# Nanobody design against a head-tail adaptor protein

Target, a head-tail adaptor protein: MGREADSASRLLAKNGELVTIQFPGSPSYDPVTGAAAAVQAATSVAANGYPAAYTSANIDGTVIRQNDIRLLLELISPRPIRGCLAVVDGVTYQVLDVQAIRKEAADVMFICQIRAS

Starting nanobody, numbered sequentially rather than by an antibody scheme: QVQLVESGGGLVQAGGSLRLSCAASESISSFGWIGWFRQAPGPEREFVATILISGGKTYYRNSVKGRFTISRDNAKNTVYLQMNNMKPEDTAVYYCAAWWSPNFPPNYNFDYWGQGTQVTVSS

Predicted starting complex, target first:
Amino acid sequence: MGREADSASRLLAKNGELVTIQFPGSPSYDPVTGAAAAVQAATSVAANGYPAAYTSANIDGTVIRQNDIRLLLELISPRPIRGCLAVVDGVTYQVLDVQAIRKEAADVMFICQIRAS
Amino acid sequence: QVQLVESGGGLVQAGGSLRLSCAASESISSFGWIGWFRQAPGPEREFVATILISGGKTYYRNSVKGRFTISRDNAKNTVYLQMNNMKPEDTAVYYCAAWWSPNFPPNYNFDYWGQGTQVTVSS
């Protein structure tokens, strides 16, 4: 992890809270029979995150809504994507968008737009 | 068979401190995560703090941050929760839990749980 990513992670550990990102599971299929062989298990990854509000200048009522949360998230692997769930303080949110913040061709942190389900 | 035993609970006045211990029957280095949870009468069990055993990175619920500190002692197979500046809303049964994988368990479904220790904070 690069120097900037380490600094962001330390700041989020100091000021943020536990966030978990849940990646949904997927089925697999037996290549001989075509039958469902096993379900690839969902995974959950812990991270330090900071939930913030969007500013009124960013809120348009369609893409970004007033109650959406702008979640600052330290680097995790795999990268969060649309369709993940984020759990913050016991409340489950849908991840609608993920932006990677980069410096010198390396990821530093993620910004996730999340919305209560 | 893994056993987790909590100790250090009791009665404390608001503003006081307690230290909880979670002793494991096996080496804690065989687990990915060990954490503390609590349950007050009526409400669901809630997350308090957890530690990734490899590397020692710690995570907290927001309401205890700055007041509680999770730590480990691999040589003693023990995880601690130092609770400072306690408040009446910290009153609960506190549980230690362990999870085998470095992947965080979905929905806090840890494999192993202790019996719990009562913590009561009087005003």
């Amino acid at each position: 992890m690069g120097r900037e990513a380490d600094s962001a992670s330390r700041l989020l550990a100091k000021n943020g809270e536990l966030v978990t990102i849940q990646f949904p599971g997927s089925p697999s299929y037996d290549p001989v029979t075509g039958a469902a062989a096993a379900v690839q298990a969902a995974t959950s990854v812990a991270a330090n995150g900071y939930p913030a509000a969007y500013t009124s200048a960013n809120i348009d009522g369609t893409v970004i809504r007033q109650n959406d949360i702008r979640l600052l998230l330290e680097l995790i692997s795999p990268r969060p994507i649309r369709g993940c769930l984020a759990v913050v303080d016991g409340v489950t949110y849908q991840v609608l968008d993920v932006q990677a913040i980069r410096k010198e061709a390396a990821d530093v942190m993620f910004i996730c737009q999340i919305r209560a389900s | 068979q893994v056993q987790l035993v909590e100790s250090g609970g009791g009665l404390v006045q608001a503003g006081g401190s307690l230290r909880l211990s979670c002793a494991a029957s096996e080496s804690i280095s065989s687990f990915g995560w060990i954490g503390w949870f609590r349950q007050a009468p009526g409400p669901e069990r809630e997350f308090v703090a957890t530690i990734l055993i490899s590397g020692g990175k710690t995570y907290y619920r927001n309401s205890v941050k700055g007041r509680f500190t999770i730590s480990r002692d691999n040589a003693k197979n023990t995880v601690y929760l130092q609770m400072n500046n306690m408040k009446p809303e910290d009153t609960a049964v506190y549980y230690c839990a362990a999870w085998w994988s470095p992947n965080f368990p979905p929905n806090y479904n840890f494999d192993y749980w202790g019996q719990g220790t009562q913590v009561t904070v009087s005003s």

All structures and binding outcomes here are computed, and none has been tested by experiment.

Step 1. The F104->H variant shows poorer predicted binding than the starting design, which remains the reference (the best design so far). The binder's F104, in CDR3, rests against target L18, T20 and A46 and shares a backbone hydrogen bond with target S44. The variant cannot be placed on the target with confidence. Histidine is smaller and more polar than phenylalanine, so it probably suits this largely nonpolar patch less well.

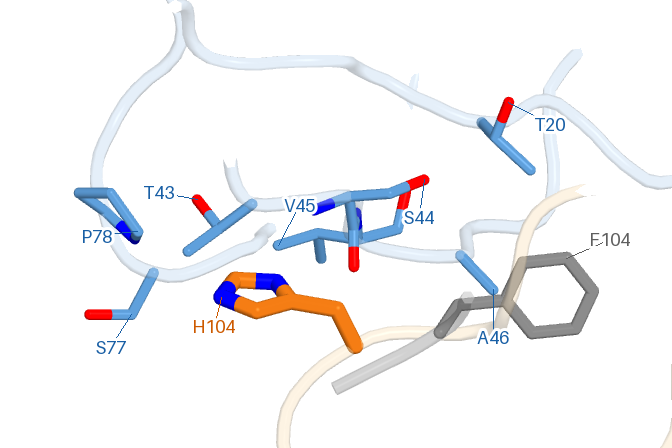
F104->H overlaid on the reference pose near target T20, S44 and A46, with the old side chain gray, the new one orange and target residues blue. Only one of the repeated predictions is pictured each time, with dashes for its possible hydrogen bonds; the description keeps to bonds found in a majority of the models.

Step 2. Once F104->K + P106->F is introduced, the nanobody is predicted to become a weaker binder, and the reference stays. No reliable pose emerges. Lysine puts a flexible, charged chain where a ring covered target L18, T20 and A46, a plausible cost. The other swap adds bulk at a CDR3 position that only grazed target S44, and its share of the loss is unknown.

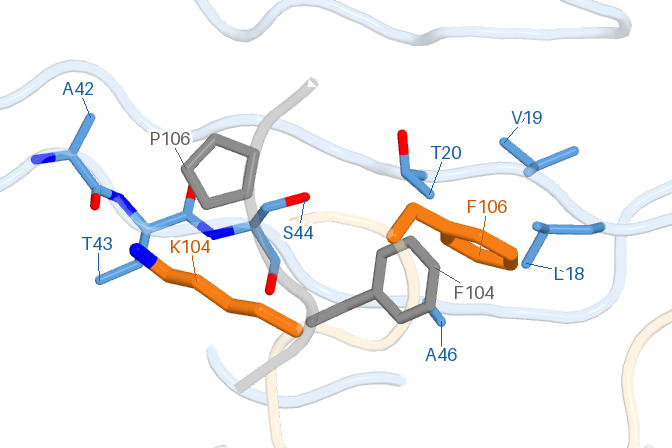
F104->K + P106->F overlaid on the reference pose, with target L18, T20, S44 and A46.

Step 3. In the modeling, I53->L + N103->S appears to boost binding, and this variant becomes the reference. Binder position 53, in CDR2, makes no lasting contact with either side chain. In CDR3, N103 brushed target T43 and S44, while the smaller serine brushes only S44. These contacts do not explain the gain, and neither swap can be credited alone.

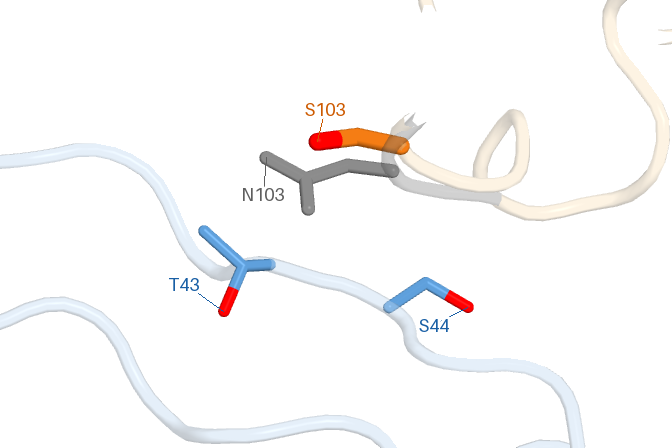
N103->S beside target T43 and S44.

Step 4. Given W33->E + F104->Y + P106->A, the binder is expected to bind much worse, so the swaps are dropped. Its placement becomes uncertain. In the reference, W33 of CDR1 lies against target A46, and F104 against target T20 and A46. A charge in place of one ring and a hydroxyl on the other could both disfavor this nonpolar contact, while losing the proline may loosen CDR3.

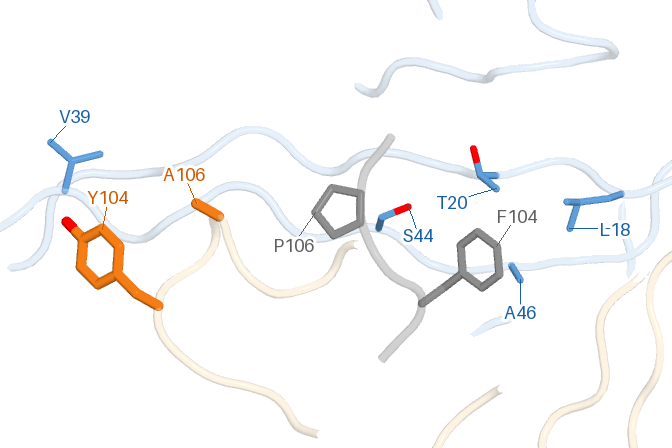
F104->Y + P106->A overlaid on the reference pose, with target L18, T20, S44 and A46.

Step 5. Predicted binding after K57->R + F104->A is far weaker, and the reference is unchanged. The binder's K57, in CDR2, forms a hydrogen bond with target S9 and a salt bridge with target E74. Arginine keeps the charge but changes its reach and shape, while alanine removes the ring that covered target T20 and A46. With no dependable pose, either or both could be responsible.

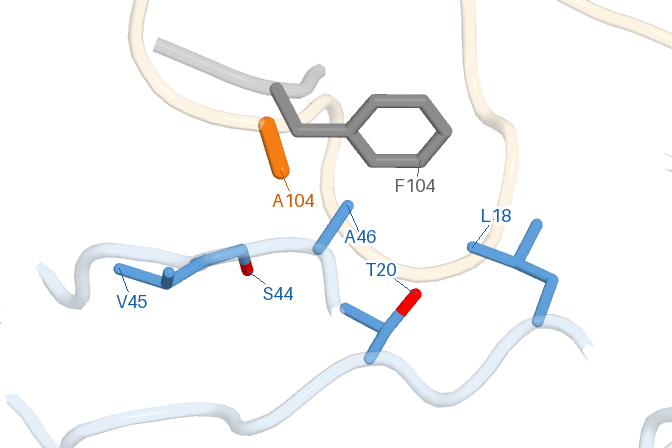
F104->A with target L18, T20, S44, V45 and A46.

Step 6. Computationally, the binder carrying S103->D + P106->E compares very unfavorably with the reference and is set aside. Both original CDR3 residues only skim target S44, so little direct contact is at stake, yet the variant finds no convincing pose. Acidic side chains so close together may repel each other or be costly to shield from water against the target's strand.

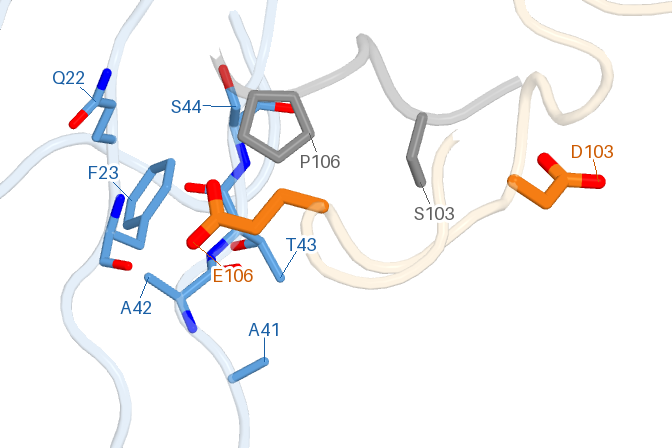
S103->D + P106->E overlaid on the reference pose, near target Q22, T43 and S44.

Step 7. The K57->I + Y59->F + S103->N variant shows much poorer predicted binding and is not kept. Its pose is unresolved. Isoleucine cannot make the polar links of K57 to target S9 and E74. The binder's Y59, in CDR2, lies across target L18, A46, A47 and N48, and phenylalanine keeps its ring but lacks the hydroxyl. S103->N merely restores the starting residue, so the CDR2 swaps are the likelier cause.

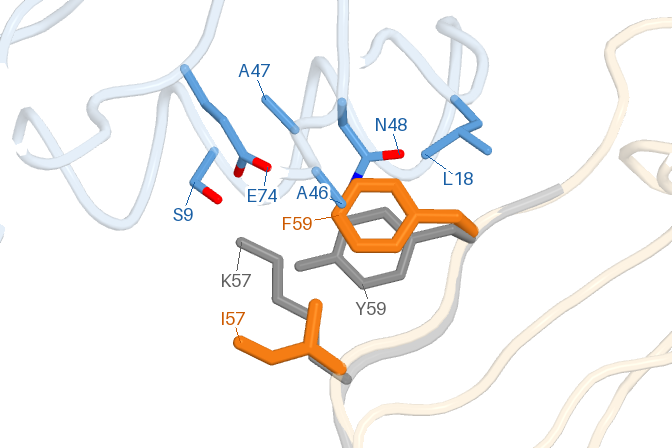
K57->I + Y59->F overlaid on the reference pose, with target S9, L18, A46, N48 and E74.

Step 8. Once P102->D + Y108->F is introduced, the model predicts a far weaker binder, and the reference holds. Both positions are in CDR3, where P102 has no persistent target contact and Y108 leans on target L18. Phenylalanine could in principle do the same, but no trustworthy pose is available to show it. Trading a rigid proline for a charged residue may disturb the loop, though the swaps are not separated.

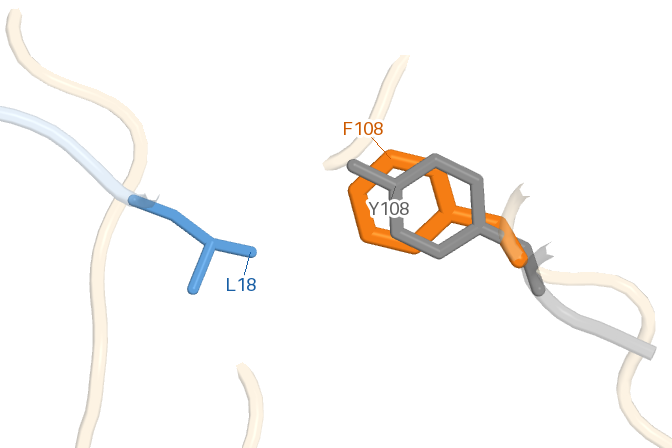
Y108->F beside target L18.

Step 9. By prediction, T58->Q + Y59->K + F104->L compromises binding severely, so it is discarded. The binder's T58, in CDR2, only brushes target N48. The other swaps remove the aromatic rings on target L18 and A46 to N48 (Y59) and on target T20 and A46 (F104). The variant has no well-defined pose, perhaps because lysine and leucine cannot supply the same broad, flat surfaces.

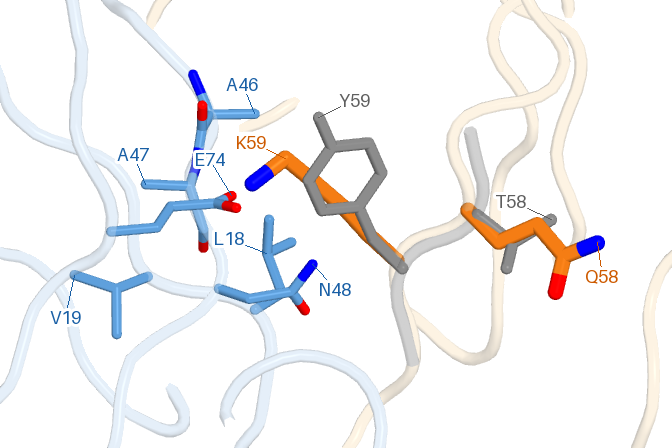
T58->Q + Y59->K overlaid on the reference pose, with target L18, A46, A47 and N48.

Step 10. If the binder is given Y59->K + F104->Y + Y108->I, it is predicted to bind far worse, and the reference stays. The model cannot settle on a placement. The binder's Y59 and Y108 both contact target L18, so that leucine loses aromatic partners, while the F104 ring on target T20 and A46 gains a polar group. The nonpolar center of the interface probably suffers, but no single swap can be blamed.

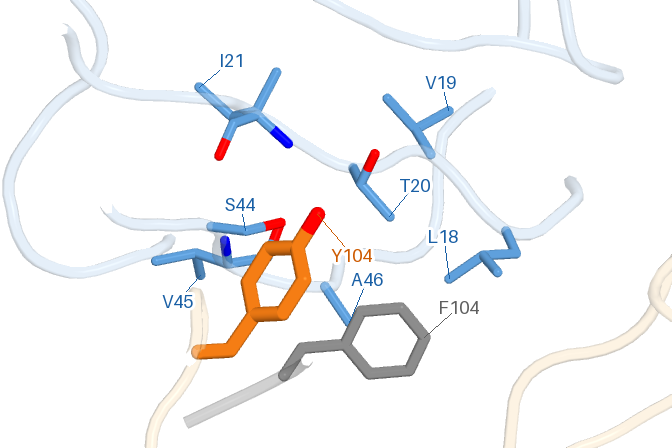
F104->Y overlaid on the reference pose, among target L18, T20, V45 and A46.

Step 11. Computed binding after L52->K + G55->D + Y108->L is stronger, making this the new reference. Binder positions 52 and 55, in CDR2, form no stable target contact before or after becoming charged. L108 only grazes target L18, where the tyrosine sat firmly against it. The gain is not explained by these contacts, but it shows that position 108 can do without a ring in this combination.

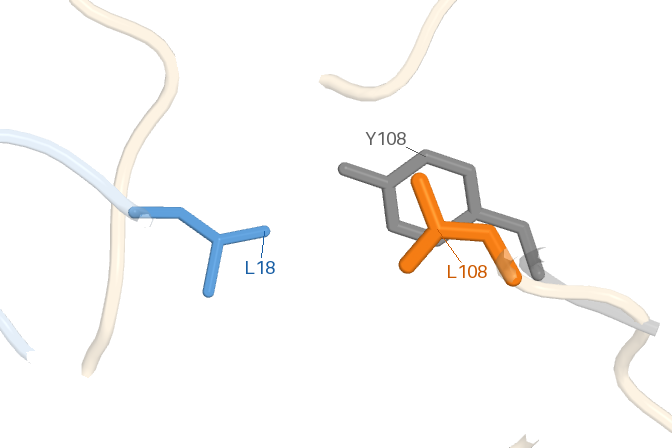
Y108->L beside target L18.

Step 12. Computationally, the binder carrying K57->W + F104->Y + P105->R falls far behind the reference and is dropped. Its pose is unreliable. Tryptophan is bulky and cannot replace the salt bridge from K57 to target E74. The binder's F104 now lies on target L18, T20, V45 and A46, where a hydroxyl may be unwelcome. P105 only skims target S44, but could help hold the shape of CDR3.

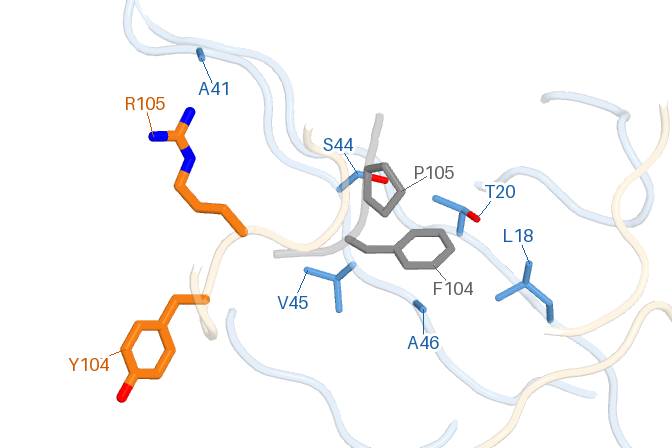
F104->Y + P105->R overlaid on the reference pose, with target L18, T20, S44 and A46.

Step 13. The Y59->F + F104->Y variant shows much poorer predicted binding, leaving the reference in place. The swaps amount to removing a hydroxyl from the binder's ring on target L18 and A46 to N48, and adding one to its ring on target L18, T20, V45 and A46. Even this leaves no credible pose. At least one of these sites seems to need more than just an aromatic side chain.

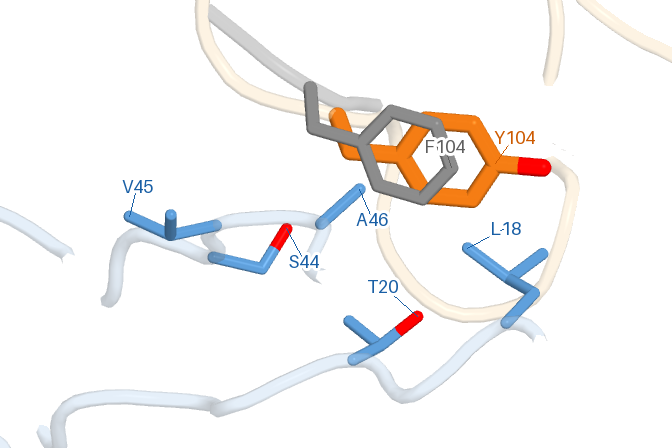
F104->Y with target L18, T20, S44, V45 and A46.

Step 14. Once T58->Q + Y59->L + F104->Y is introduced, the nanobody is expected to be a far weaker binder, and the swaps are not kept. Again the placement is uncertain. Glutamine lengthens a side chain that just reached target N48, and leucine, though hydrophobic, may not span target L18 to N48 as Y59 does. F104->Y recurs in these large losses but never appears alone, so its own cost is unproven.

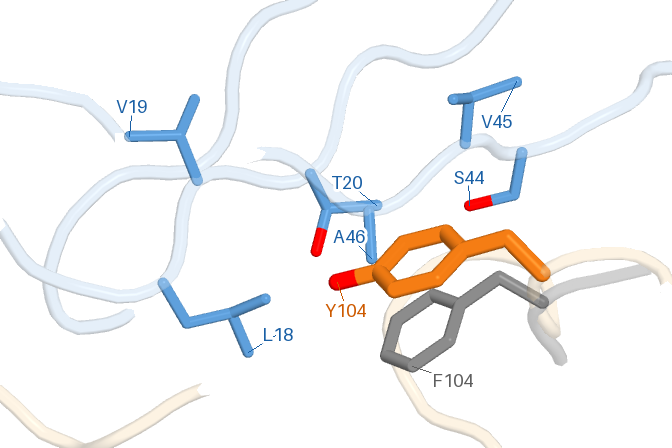
F104->Y overlaid on the reference pose, near target L18, V19, T20 and A46.

Step 15. In the modeling, W100->R appears to boost binding and is carried into the reference. Neither tryptophan nor arginine at this CDR3 position keeps contact with the target. The gain belongs to this swap, but its cause is not visible at the interface. An indirect effect on the loop's shape or the binder's charge is possible.

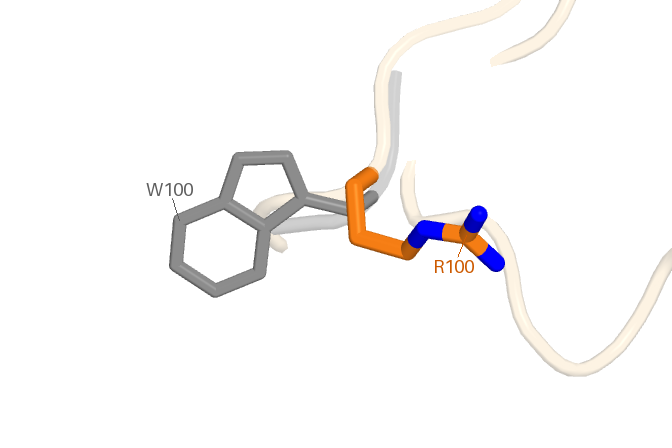
W100->R, with no target residue close enough to be drawn.

Step 16. Given N109->I, the binder is predicted to bind the target worse, so N109 stays. This CDR3 position has no regular target contact in either form, and the interface offers no explanation. A hydrophobic, beta-branched side chain may suit this part of the loop less well than a polar one.

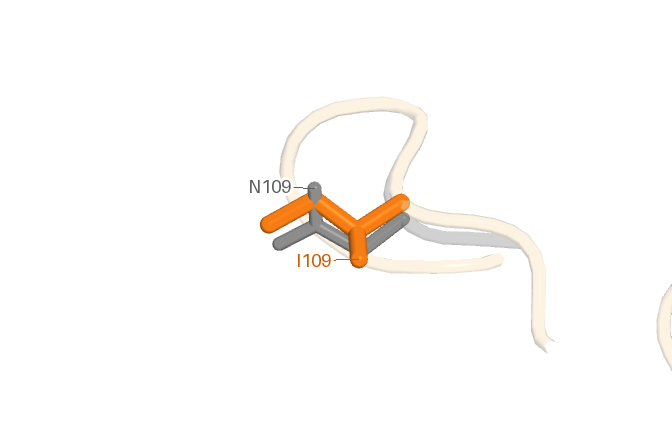
N109->I, with no target residue within drawing range.

Step 17. Predicted binding after N109->R is about the same, and the reference is retained. Like asparagine, arginine does not engage the target steadily. Taken with the previous step, this suggests that binder position 109 accepts polar side chains of quite different size more readily than isoleucine.

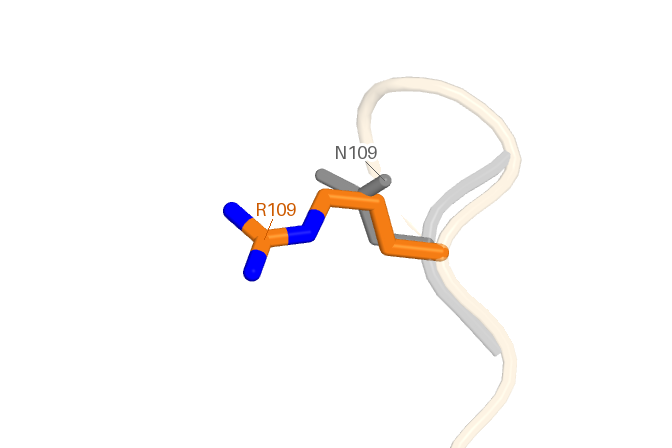
N109->R, with no target residue near enough to show.

Step 18. Computationally, the binder carrying T58->L + P106->V compares favorably with the reference and replaces it. T58 only brushed target N48, whereas L58 hydrogen-bonds to it through the binder's backbone, which suggests a small shift in CDR2. V106 sits against target T43 and S44, where proline just grazed S44. Meanwhile, the binder's F104 gives up its packing against target L18 and S44. The new contacts plausibly outweigh that loss, though the credit cannot be divided between the swaps.

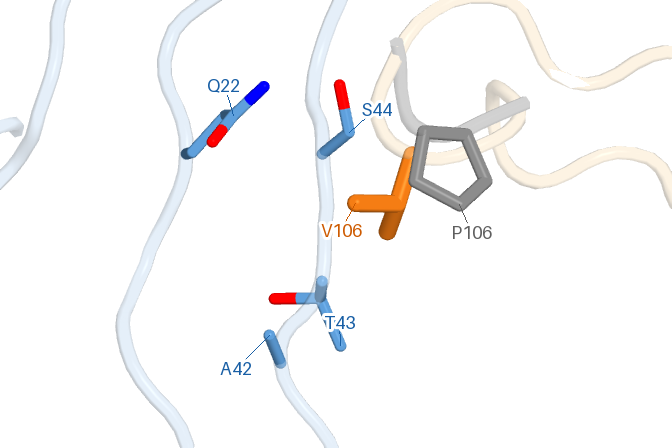
P106->V with target Q22, A42, T43 and S44.

The best design overall is the one from step 18, which carries L52->K + I53->L + G55->D + T58->L + W100->R + N103->S + P106->V + Y108->L. It is predicted to bind far better than the starting design, with a confidently modeled interface.

Final sequence: QVQLVESGGGLVQAGGSLRLSCAASESISSFGWIGWFRQAPGPEREFVATIKLSDGKLYYRNSVKGRFTISRDNAKNTVYLQMNNMKPEDTAVYYCAAWRSPSFPVNLNFDYWGQGTQVTVSS

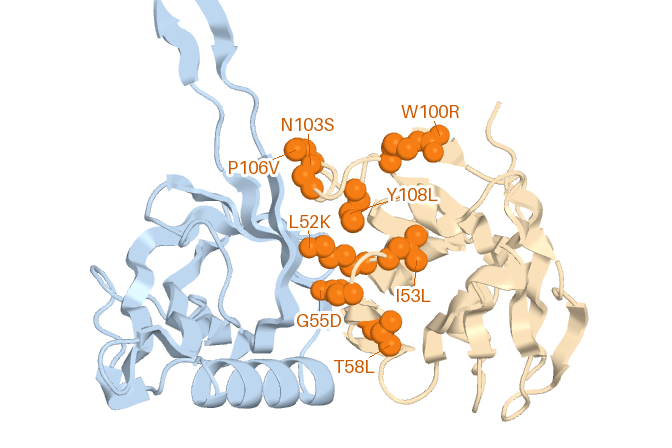
The final complex, with the target pale blue, the binder pale orange and the side chains that differ from the start as orange spheres.

For this target, the predictions favor covering the strand surface around its L18, T20 and V45 to N48 with aromatic side chains. The binder's Y59 spans target L18 and A46 to N48, F104 covers target T20, V45 and A46, W33 also meets target A46, and framework F47 meets target L18. At the edge, a compact nonpolar residue such as the binder's V106 suits target T43 and S44.

Polar contacts surround this center. The binder's K57 pairs with target E74 and S9, and its R61 with target D89, so positive charges fit both places. The binder's K65 hydrogen-bonds to the backbone of target A13 and G16, its N62 rests on target E17, and its N107 hydrogen-bonds to target Q22. The backbone at binder positions 58 and 60 bonds to target N48 and L18, respectively. The framework contacts and N107 are supported by the modeled structure only, as no step varies them.

The predictions argue against replacing the binder's F104, Y59, K57 or W33, even conservatively where that was tried, although only F104 is tested alone. They also disfavor paired acidic residues at binder positions 103 and 106, and isoleucine at 109. The predicted gains come from positions with little or no target contact, along with Y108->L, so the favored approach is to keep the central rings and salt bridges and vary the loop residues around them.